# Design review: a minibinder for a DUF306 domain-containing protein

The target was a DUF306 domain-containing protein from *Pseudoalteromonas*.

Target sequence: MKYLTLALLAIAFTSAHAVATPSNKSRFIPLLKTKLGAYEVVSANSALCVNSQLSFVNPDNEDAGFTLGEQIIFDSLHNGTQTVKKPDFCFVTSSLKYKSDGIENGLRMSRCENPANEKTISQSIYFLANDTLKYTLSQPSVACTFKKVPDSQ

Starting binder: SDEAERRFFRGARWILFFFFLQLLSGAKPSDRQIATLRRIAEELSRHGSAEARSLLRIARFQLREAEAQ

The two are predicted to dock like this:
Amino acid sequence: MKYLTLALLAIAFTSAHAVATPSNKSRFIPLLKTKLGAYEVVSANSALCVNSQLSFVNPDNEDAGFTLGEQIIFDSLHNGTQTVKKPDFCFVTSSLKYKSDGIENGLRMSRCENPANEKTISQSIYFLANDTLKYTLSQPSVACTFKKVPDSQ
Amino acid sequence: SDEAERRFFRGARWILFFFFLQLLSGAKPSDRQIATLRRIAEELSRHGSAEARSLLRIARFQLREAEAQ
Repeated sequence: MKYLTLALLAIAFTSAHAVATPSNKSRFIPLLKTKLGAYEVVSANSALCVNSQLSFVNPDNEDAGFTLGEQIIFDSLHNGTQTVKKPDFCFVTSSLKYKSDGIENGLRMSRCENPANEKTISQSIYFLANDTLKYTLSQPSVACTFKKVPDSQ
Repeated sequence: SDEAERRFFRGARWILFFFFLQLLSGAKPSDRQIATLRRIAEELSRHGSAEARSLLRIARFQLREAEAQ
């Protein structure tokens, strides 16, 4: 009886520790929540790099993705690889990699109405030290560095 | 309904994301694609939420860029 009670506590304790290992997505979403707000450009190689708000598209459905300003879009926070057929455009394949300090989105556009749109590109957001955010795009080559503006009180 | 609204916003995000990628490539959008973007912008303009206003700004920017090409 006493050893069975100790074993049940140990199993529950061990099970809680084992089950509590979060997925990379589950670690990324809380990280993103701490980084929301206004960002000012501190380094740019492109006109795409403008002062921007980092925000969820829909705070009540985090899988709907997020935006940085009015142009940079991460349109979904899915797991792994997703392909979406968009009428009149392309098949878009999106592969998300959730990192401890950011997110990478590999994109392949295929079977496009305009063949010039068929390509493979990537975009990423990384959260760096000192309230810094780095956005990159592979094609065209874009690198934006931002500094978070402190929230007003 | 809430499901129809979620489906609309998901569709709008996909179209805006593709237009973002297409404009970066320099490819000229088709008349059908521009008409689709215009319809999405009109629907967003009738929706009063902060999300709809944010997406509408993106859609209007993309329409200006598409028409300038």

All structures and binding changes described here were computed predictions, not measurements.

## 1. I58N

I58, in the binder's third helix, rested against target E70 and I73. The I58N mutant brought no clear gain or loss in predicted binding, so the starting design remained the reference. N58 hydrogen-bonded to target Q71 and the E70 backbone, but binder F18 lost target F89 and C90, which may have offset those bonds.

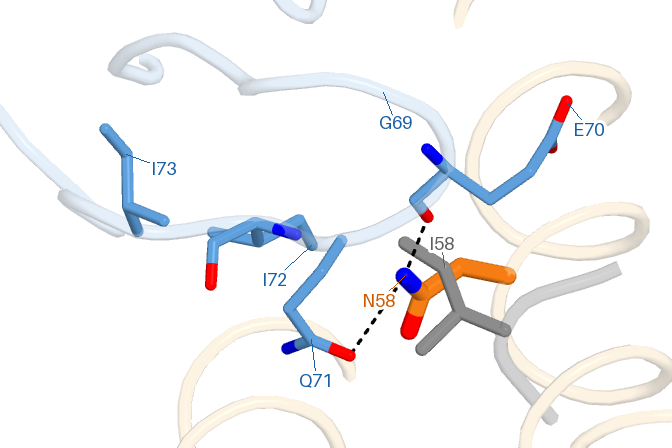
I58N beside target E70, Q71 and I73, with the old side chain gray, the new one orange and target residues blue. Only one of the repeated predictions is pictured each time, with dashes for its possible hydrogen bonds; the text follows the consensus of the predictions, so the two can differ.

## 2. E51D

Binder E51, also in helix 3, touched target V57 and N58. With E51D installed, the binder was predicted to be about equivalent, and the reference stood. The shorter aspartate made no lasting contact, suggesting that the glutamate had contributed little here.

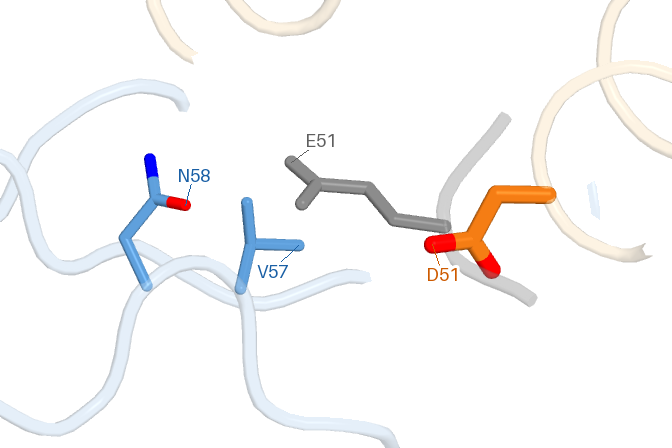
E51D beside target V57 and N58.

## 3. F18M, I40V, S54Q

Binder F18, in helix 1, lay against target F89 and C90; binder I40 (helix 2) and S54 (helix 3) had no regular partners. With these mutations, modelled binding appeared enhanced, and the mutant became the reference.

M18 kept both contacts and added target V92, Q54 reached target V57 and hydrogen-bonded to T67, and binder V40 stayed unengaged. Methionine's flexibility and glutamine's reach may have helped, though neither was tested alone.

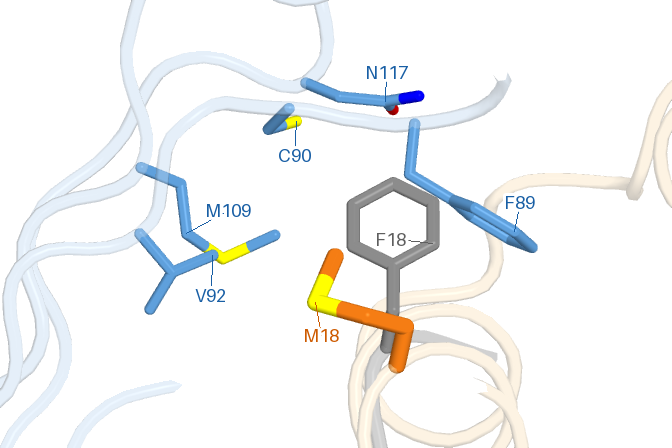
F18M among target F89, C90 and V92.

## 4. G11S, Q33H, I58Y

Binder G11 (helix 1) grazed target K86, binder Q33 (helix 2) met target F89 and hydrogen-bonded to the D88 backbone, and binder I58 touched target I72. Predicted affinity worsened sharply, and the mutant was discarded. It could not be placed reliably on the target, so no contacts explained the loss.

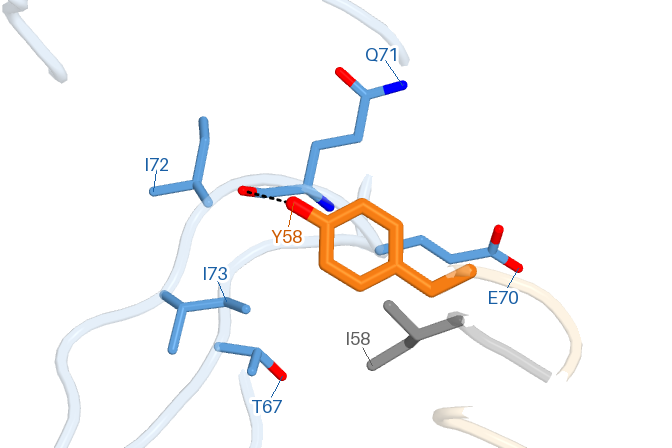
I58Y near target E70, I72 and I73.

## 5. R13V, I15W, F20H

In helix 1, binder R13 hydrogen-bonded to the target's A64 backbone and touched I72. Binder I15 met target K86 and F89, and binder F20 met target Q71 and I73. Together, the mutations greatly reduced predicted binding and were dropped.

V13 touched only target D75, W15 made glancing contacts, and H20 kept only target Q71. Binder F19 also lost target F89. Losing both the backbone bond and nonpolar packing was probably costly.

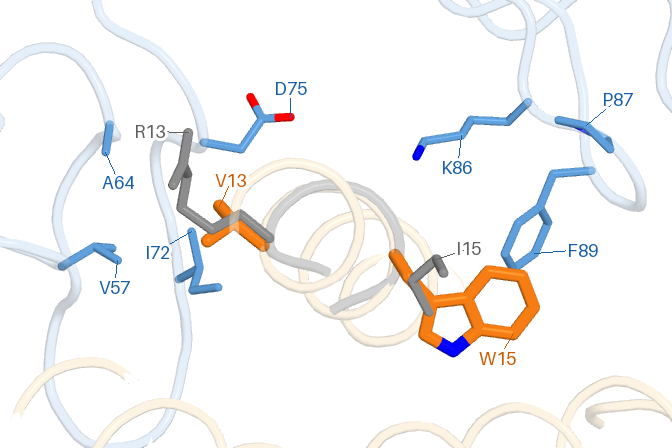
R13V and I15W with target A64, D75, K86 and F89.

## 6. F20Q, L24Y, A27N

Binder F20 touched target Q71 and I73. A turn further along helix 1, L24 sat against target L48, L137 and P140, while binder loop residue A27 skimmed target N117. By prediction, these mutations probably impaired recognition, and the reference stood.

Q20 and Y24 hydrogen-bonded to the target backbone along Q71 to I73, and binder N27 stayed peripheral. Binder I15 and F19 both lost target F89; the added bonds apparently did not repay the lost packing.

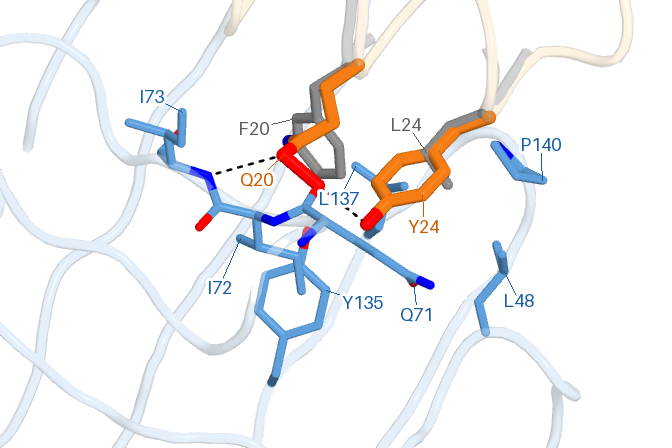
L24Y and F20Q with target L48, Q71, I73 and L137.

## 7. W14M, L24F, R32Y

Binder W14 (helix 1) covered target D75, V84, K86 and V92, and binder L24 met target L48, L137 and P140. Binder R32 (helix 2) formed salt bridges with target D88 and E113. This mutant was one to drop, with far worse predicted binding.

M14 retained only target V84, F24 exchanged target P140 for Q71, and the binder's neutral Y32 lost both salt bridges. Any of these could have contributed.

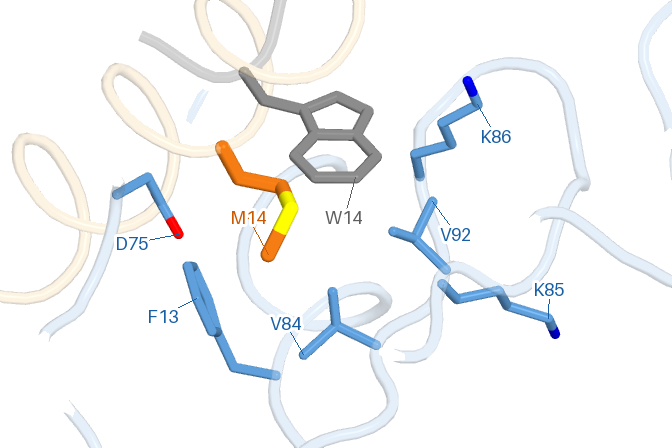
W14M beside target D75, V84, K86 and V92.

## 8. L24P

Binder L24 occupied the target's nonpolar patch of L48, L137 and P140. With L24P alone, the binder was predicted to be far inferior and was not kept.

P24 lost target L137, binder R13 lost target I72, and binder W14 lost target D75. Proline is compact and constrains the backbone, so in this sequence it may have altered how helix 1 sat.

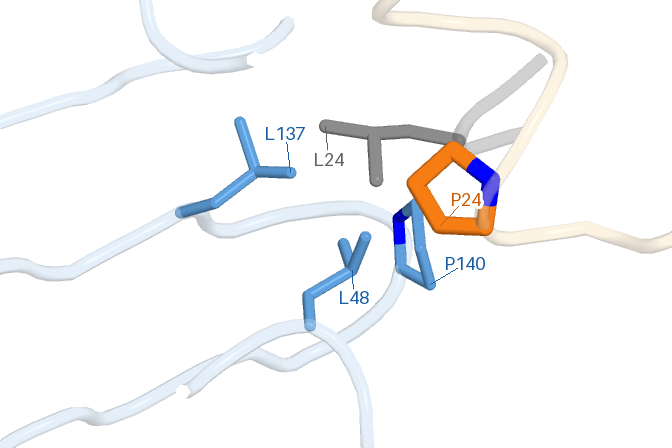
L24P against target L48, L137 and P140.

## 9. R13F, F20M, R32E

Binder R13 engaged target A64 and I72, binder F20 met target Q71 and I73, and binder R32 paired with target D88 and E113. With all three mutated, modelled binding appeared greatly diminished, and the reference stood. No dependable bound arrangement emerged. Repulsion between E32 and the target's acids was plausible but unconfirmed.

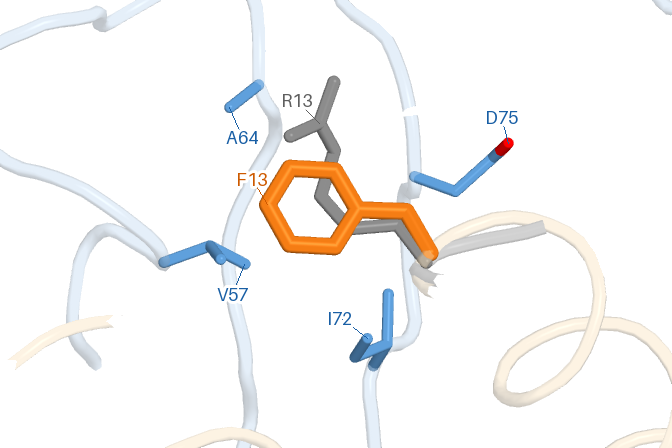
R13F laid onto the reference pose, near target A64, I72 and D75.

## 10. R13K, F19R, F61Y

Binder R13 contacted target A64 and I72, binder F19 (helix 1) leaned on target F89, and binder F61 (helix 3) touched target E70. Expected affinity worsened, and the mutations were left behind.

K13 preserved the bond to target A64, and Y61 added target Q71. R19 formed a salt bridge with target D88 while binder R32 lost its own, suggesting that aromatic packing had been given up merely to relocate a charge pair.

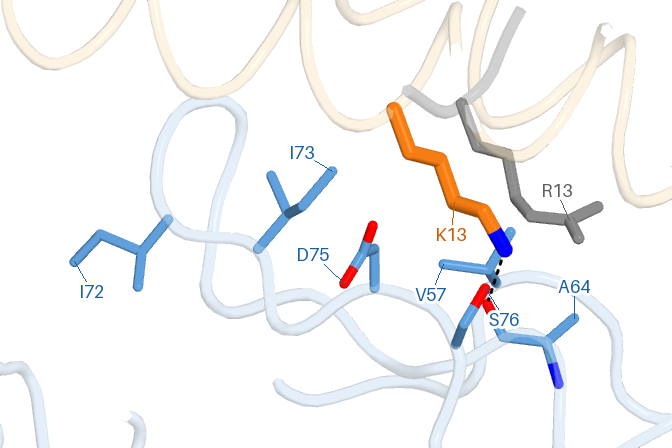
R13K near target A64, I72 and D75.

## 11. L16T, F20R, S25N

Along helix 1, binder L16 touched target I72, binder F20 met target Q71 and I73, and binder S25 brushed target K119 and P140. These mutations reduced predicted binding and were not retained.

R20 hydrogen-bonded to target Q71, Q123 and Y135, and binder N25 met target K119. However, T16 lost target I72, and binder I15 and F19 lost target F89. Polar gains again seemed a poor exchange for hydrophobic contact.

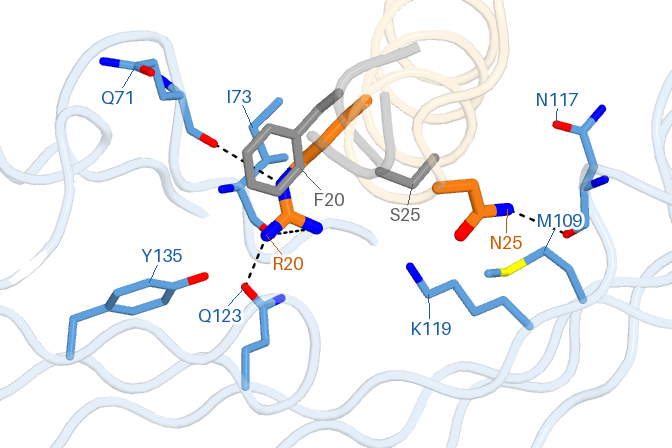
F20R and S25N with target Q71, K119, Q123 and Y135.

## 12. R32Q, E51D, R57S

Binder R32 paired with target D88 and E113, and binder R57 (helix 3) with target E70. Binder E51 touched target V57 and hydrogen-bonded to N58. As modelled, the mutations probably impaired recognition, so the reference stayed.

Those salt bridges disappeared, although S57 hydrogen-bonded to target E70. D51 made only faint contact, and binder R13 shifted from target A64 to D63. Since E51D had been neutral earlier, the arginine replacements were the likelier cause.

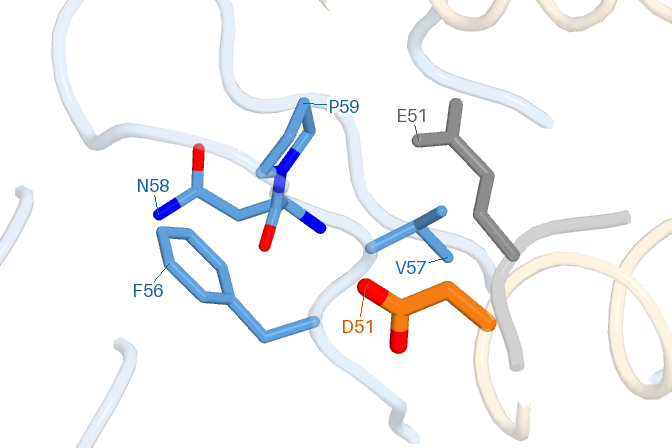
E51D beside target F56, V57, N58 and P59.

## 13. R7E, L24P, E65A

Binder R7 (helix 1) and E65 (helix 3) had no persistent target contacts; L24 met target L48, L137 and P140. This mutant was a keeper, predicted to bind better, and became the reference.

P24 held all three partners and added target V142. Binder F20 gained target Y135, and binder L23 gained target L48. Because L24P alone had fared badly, R7E, E65A or both apparently changed how proline was accommodated. The contacts did not show how.

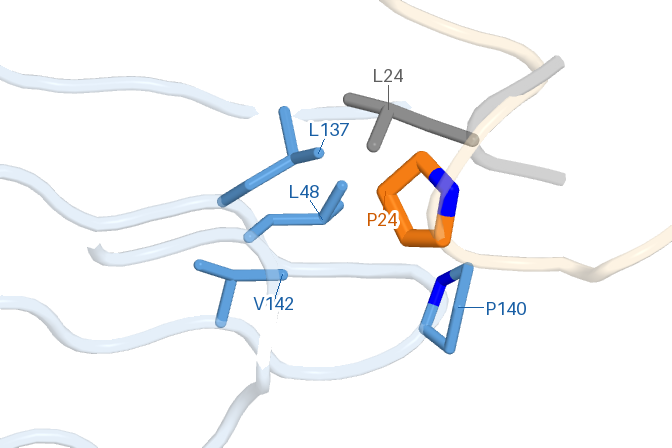
L24P among target L48, L137, P140 and V142.

## 14. M18V, F20I, L23M

In helix 1, binder M18 now touched target D88 and M109, binder F20 met target Q71, I73 and Y135, and binder L23 met target L48. With these mutations installed, the binder was predicted to be much inferior and was discarded. Its position on the target was uncertain. Beta-branched valine and isoleucine may have suited the helix poorly.

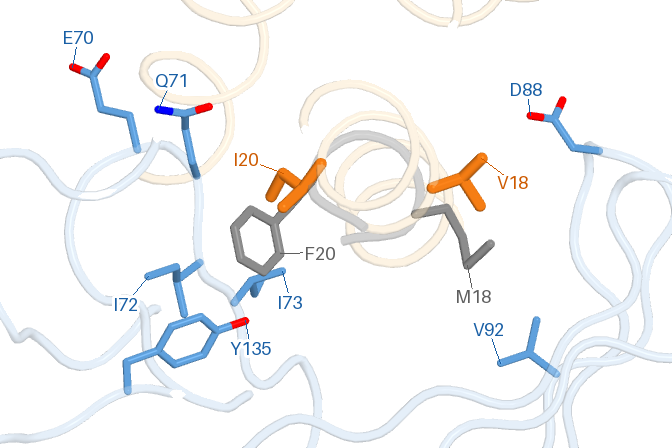
F20I and M18V with target Q71, I73, D88 and Y135.

## 15. W14Y, M18L, L55N

Binder W14 touched target K86 and V92, binder M18 met target D88 and M109, and binder L55 (helix 3) met target V57. Modelled binding appeared essentially unaffected by the mutations, and the reference stood.

Y14 kept both partners and hydrogen-bonded to the target's V84 backbone, L18 moved to target F89, and N55 loosened against target V57. Gains and losses may have balanced.

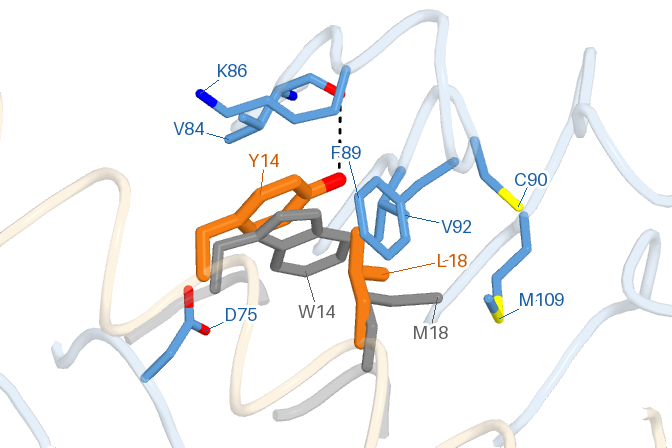
W14Y and M18L with target V84, K86, F89 and V92.

## 16. F20Q, S25A, F61W

Binder F20 lay against target Q71, I73 and Y135, binder S25 against target P140, and binder F61 against target E70. Computed affinity fell steeply, and the mutant was dropped. Without a trustworthy complex the cause remained open, although the result resembled earlier losses in mutants lacking F20.

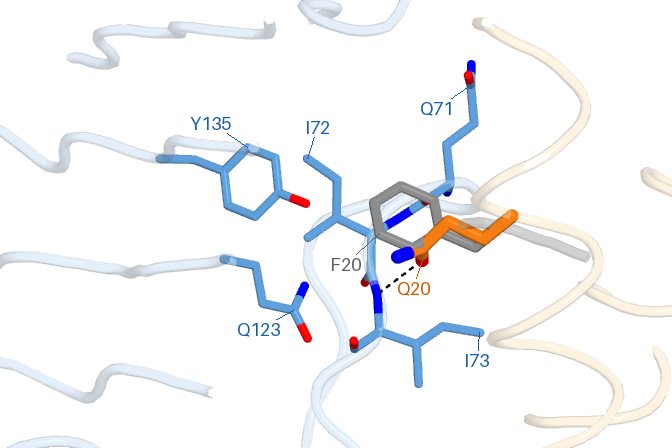
F20Q near target Q71, I73 and Y135.

## 17. R13Q, S25H, I58L

Binder R13 hydrogen-bonded to the target backbone at A64 and D75, binder S25 touched target P140, and binder I58 met target E70 and I72. The combination strongly reduced predicted binding and was rejected. The mutant's placement was too uncertain to read contacts from; losing arginine's backbone bonds was one possible cause.

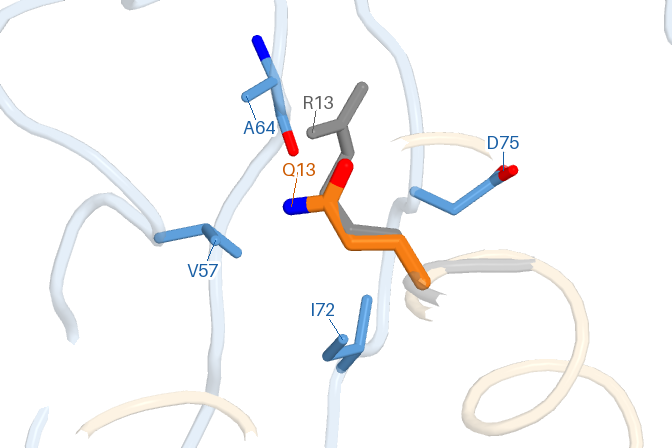
R13Q laid onto the reference pose, near target A64, I72 and D75.

## 18. W14S

Binder W14 rested against target K86 and V92. By prediction, W14S probably enhanced recognition, and the mutant became the reference.

S14 hydrogen-bonded to target K86, binder M18 gained target K86 and V92, and binder Q33 bonded to the target's D88 backbone. The small serine may have supplied a useful polar contact while leaving room for methionine to settle.

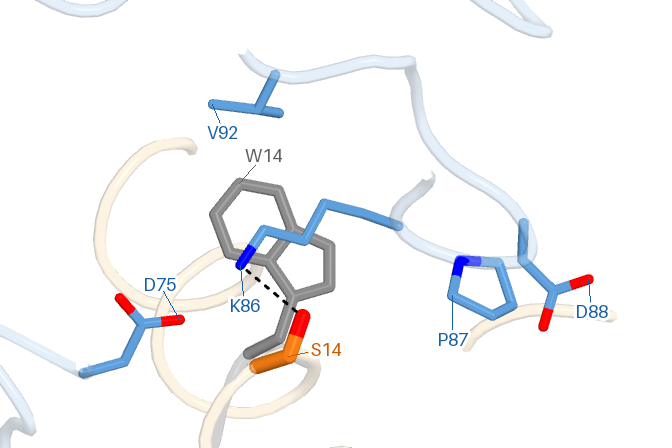
W14S beside target K86, D88 and V92.

## 19. R13I, F17L, Q54Y

Binder R13 engaged target V57, A64 and I72. Binder F17, in helix 1, spanned target I72, I73, D75, L107 and Q123, and binder Q54 hydrogen-bonded to target T67 and the F56 backbone. The mutant was predicted to bind far worse and was dropped.

I13 touched only target D75, and L17 scarcely reached the target. Y54 kept the bond to target T67 but lost that to F56. Binder F20 also lost target I73 and Y135, suggesting that the central packing had loosened.

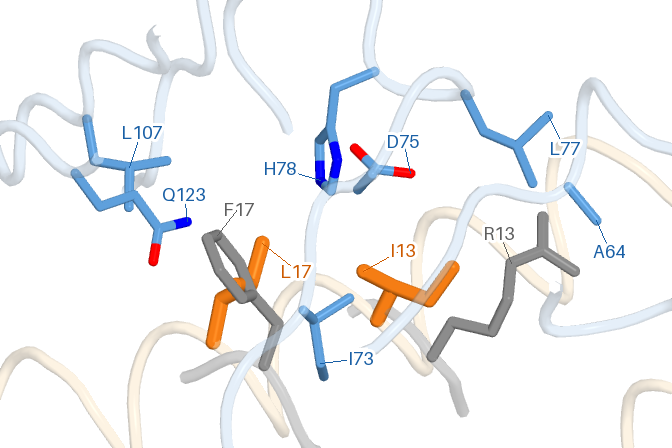
F17L and R13I with target A64, I73, D75 and L107.

## The final design and what the target wants

Mutant 18 was the best design, with far better predicted binding than the start. It carried R7E, W14S, F18M, L24P, I40V, S54Q and E65A, and its interface was modelled with confidence.

Final binder: SDEAEREFFRGARSILFMFFLQLPSGAKPSDRQIATLRRVAEELSRHGSAEARQLLRIARFQLRAAEAQ

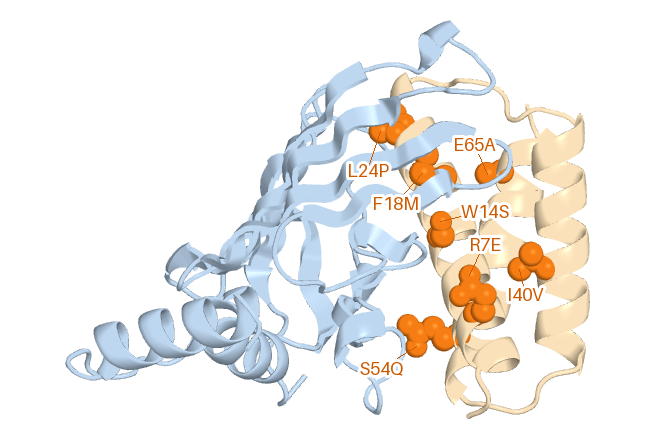
The final complex, with the target pale blue, the binder pale orange and side chains that differ from the start as orange spheres.

The predictions favored a hydrophobic face on binder helix 1: aromatic F17 and F20 over the target's Q71 to I73 strand, flexible M18 and aromatic F19 against target F89, and a nonpolar residue at binder position 24 reaching target L48, L137 and P140. Proline served there only alongside R7E and E65A.

Around that face, they favored binder R13 for the bond to the target's A64 backbone, positively charged R32 opposite target D88 and E113, and the binder's long, polar Q54 at target T67. Small, polar S14 beside target K86 was the only improvement isolated by a single mutation. Binder positions 51 and 58 tolerated aspartate and asparagine, respectively, in the starting design.

The predictions disfavored every mutant that replaced binder R13, F20 or R32, although each also carried other mutations. They argued for keeping those residues and against trading nonpolar contact with target I72, I73 and F89 for extra hydrogen bonds.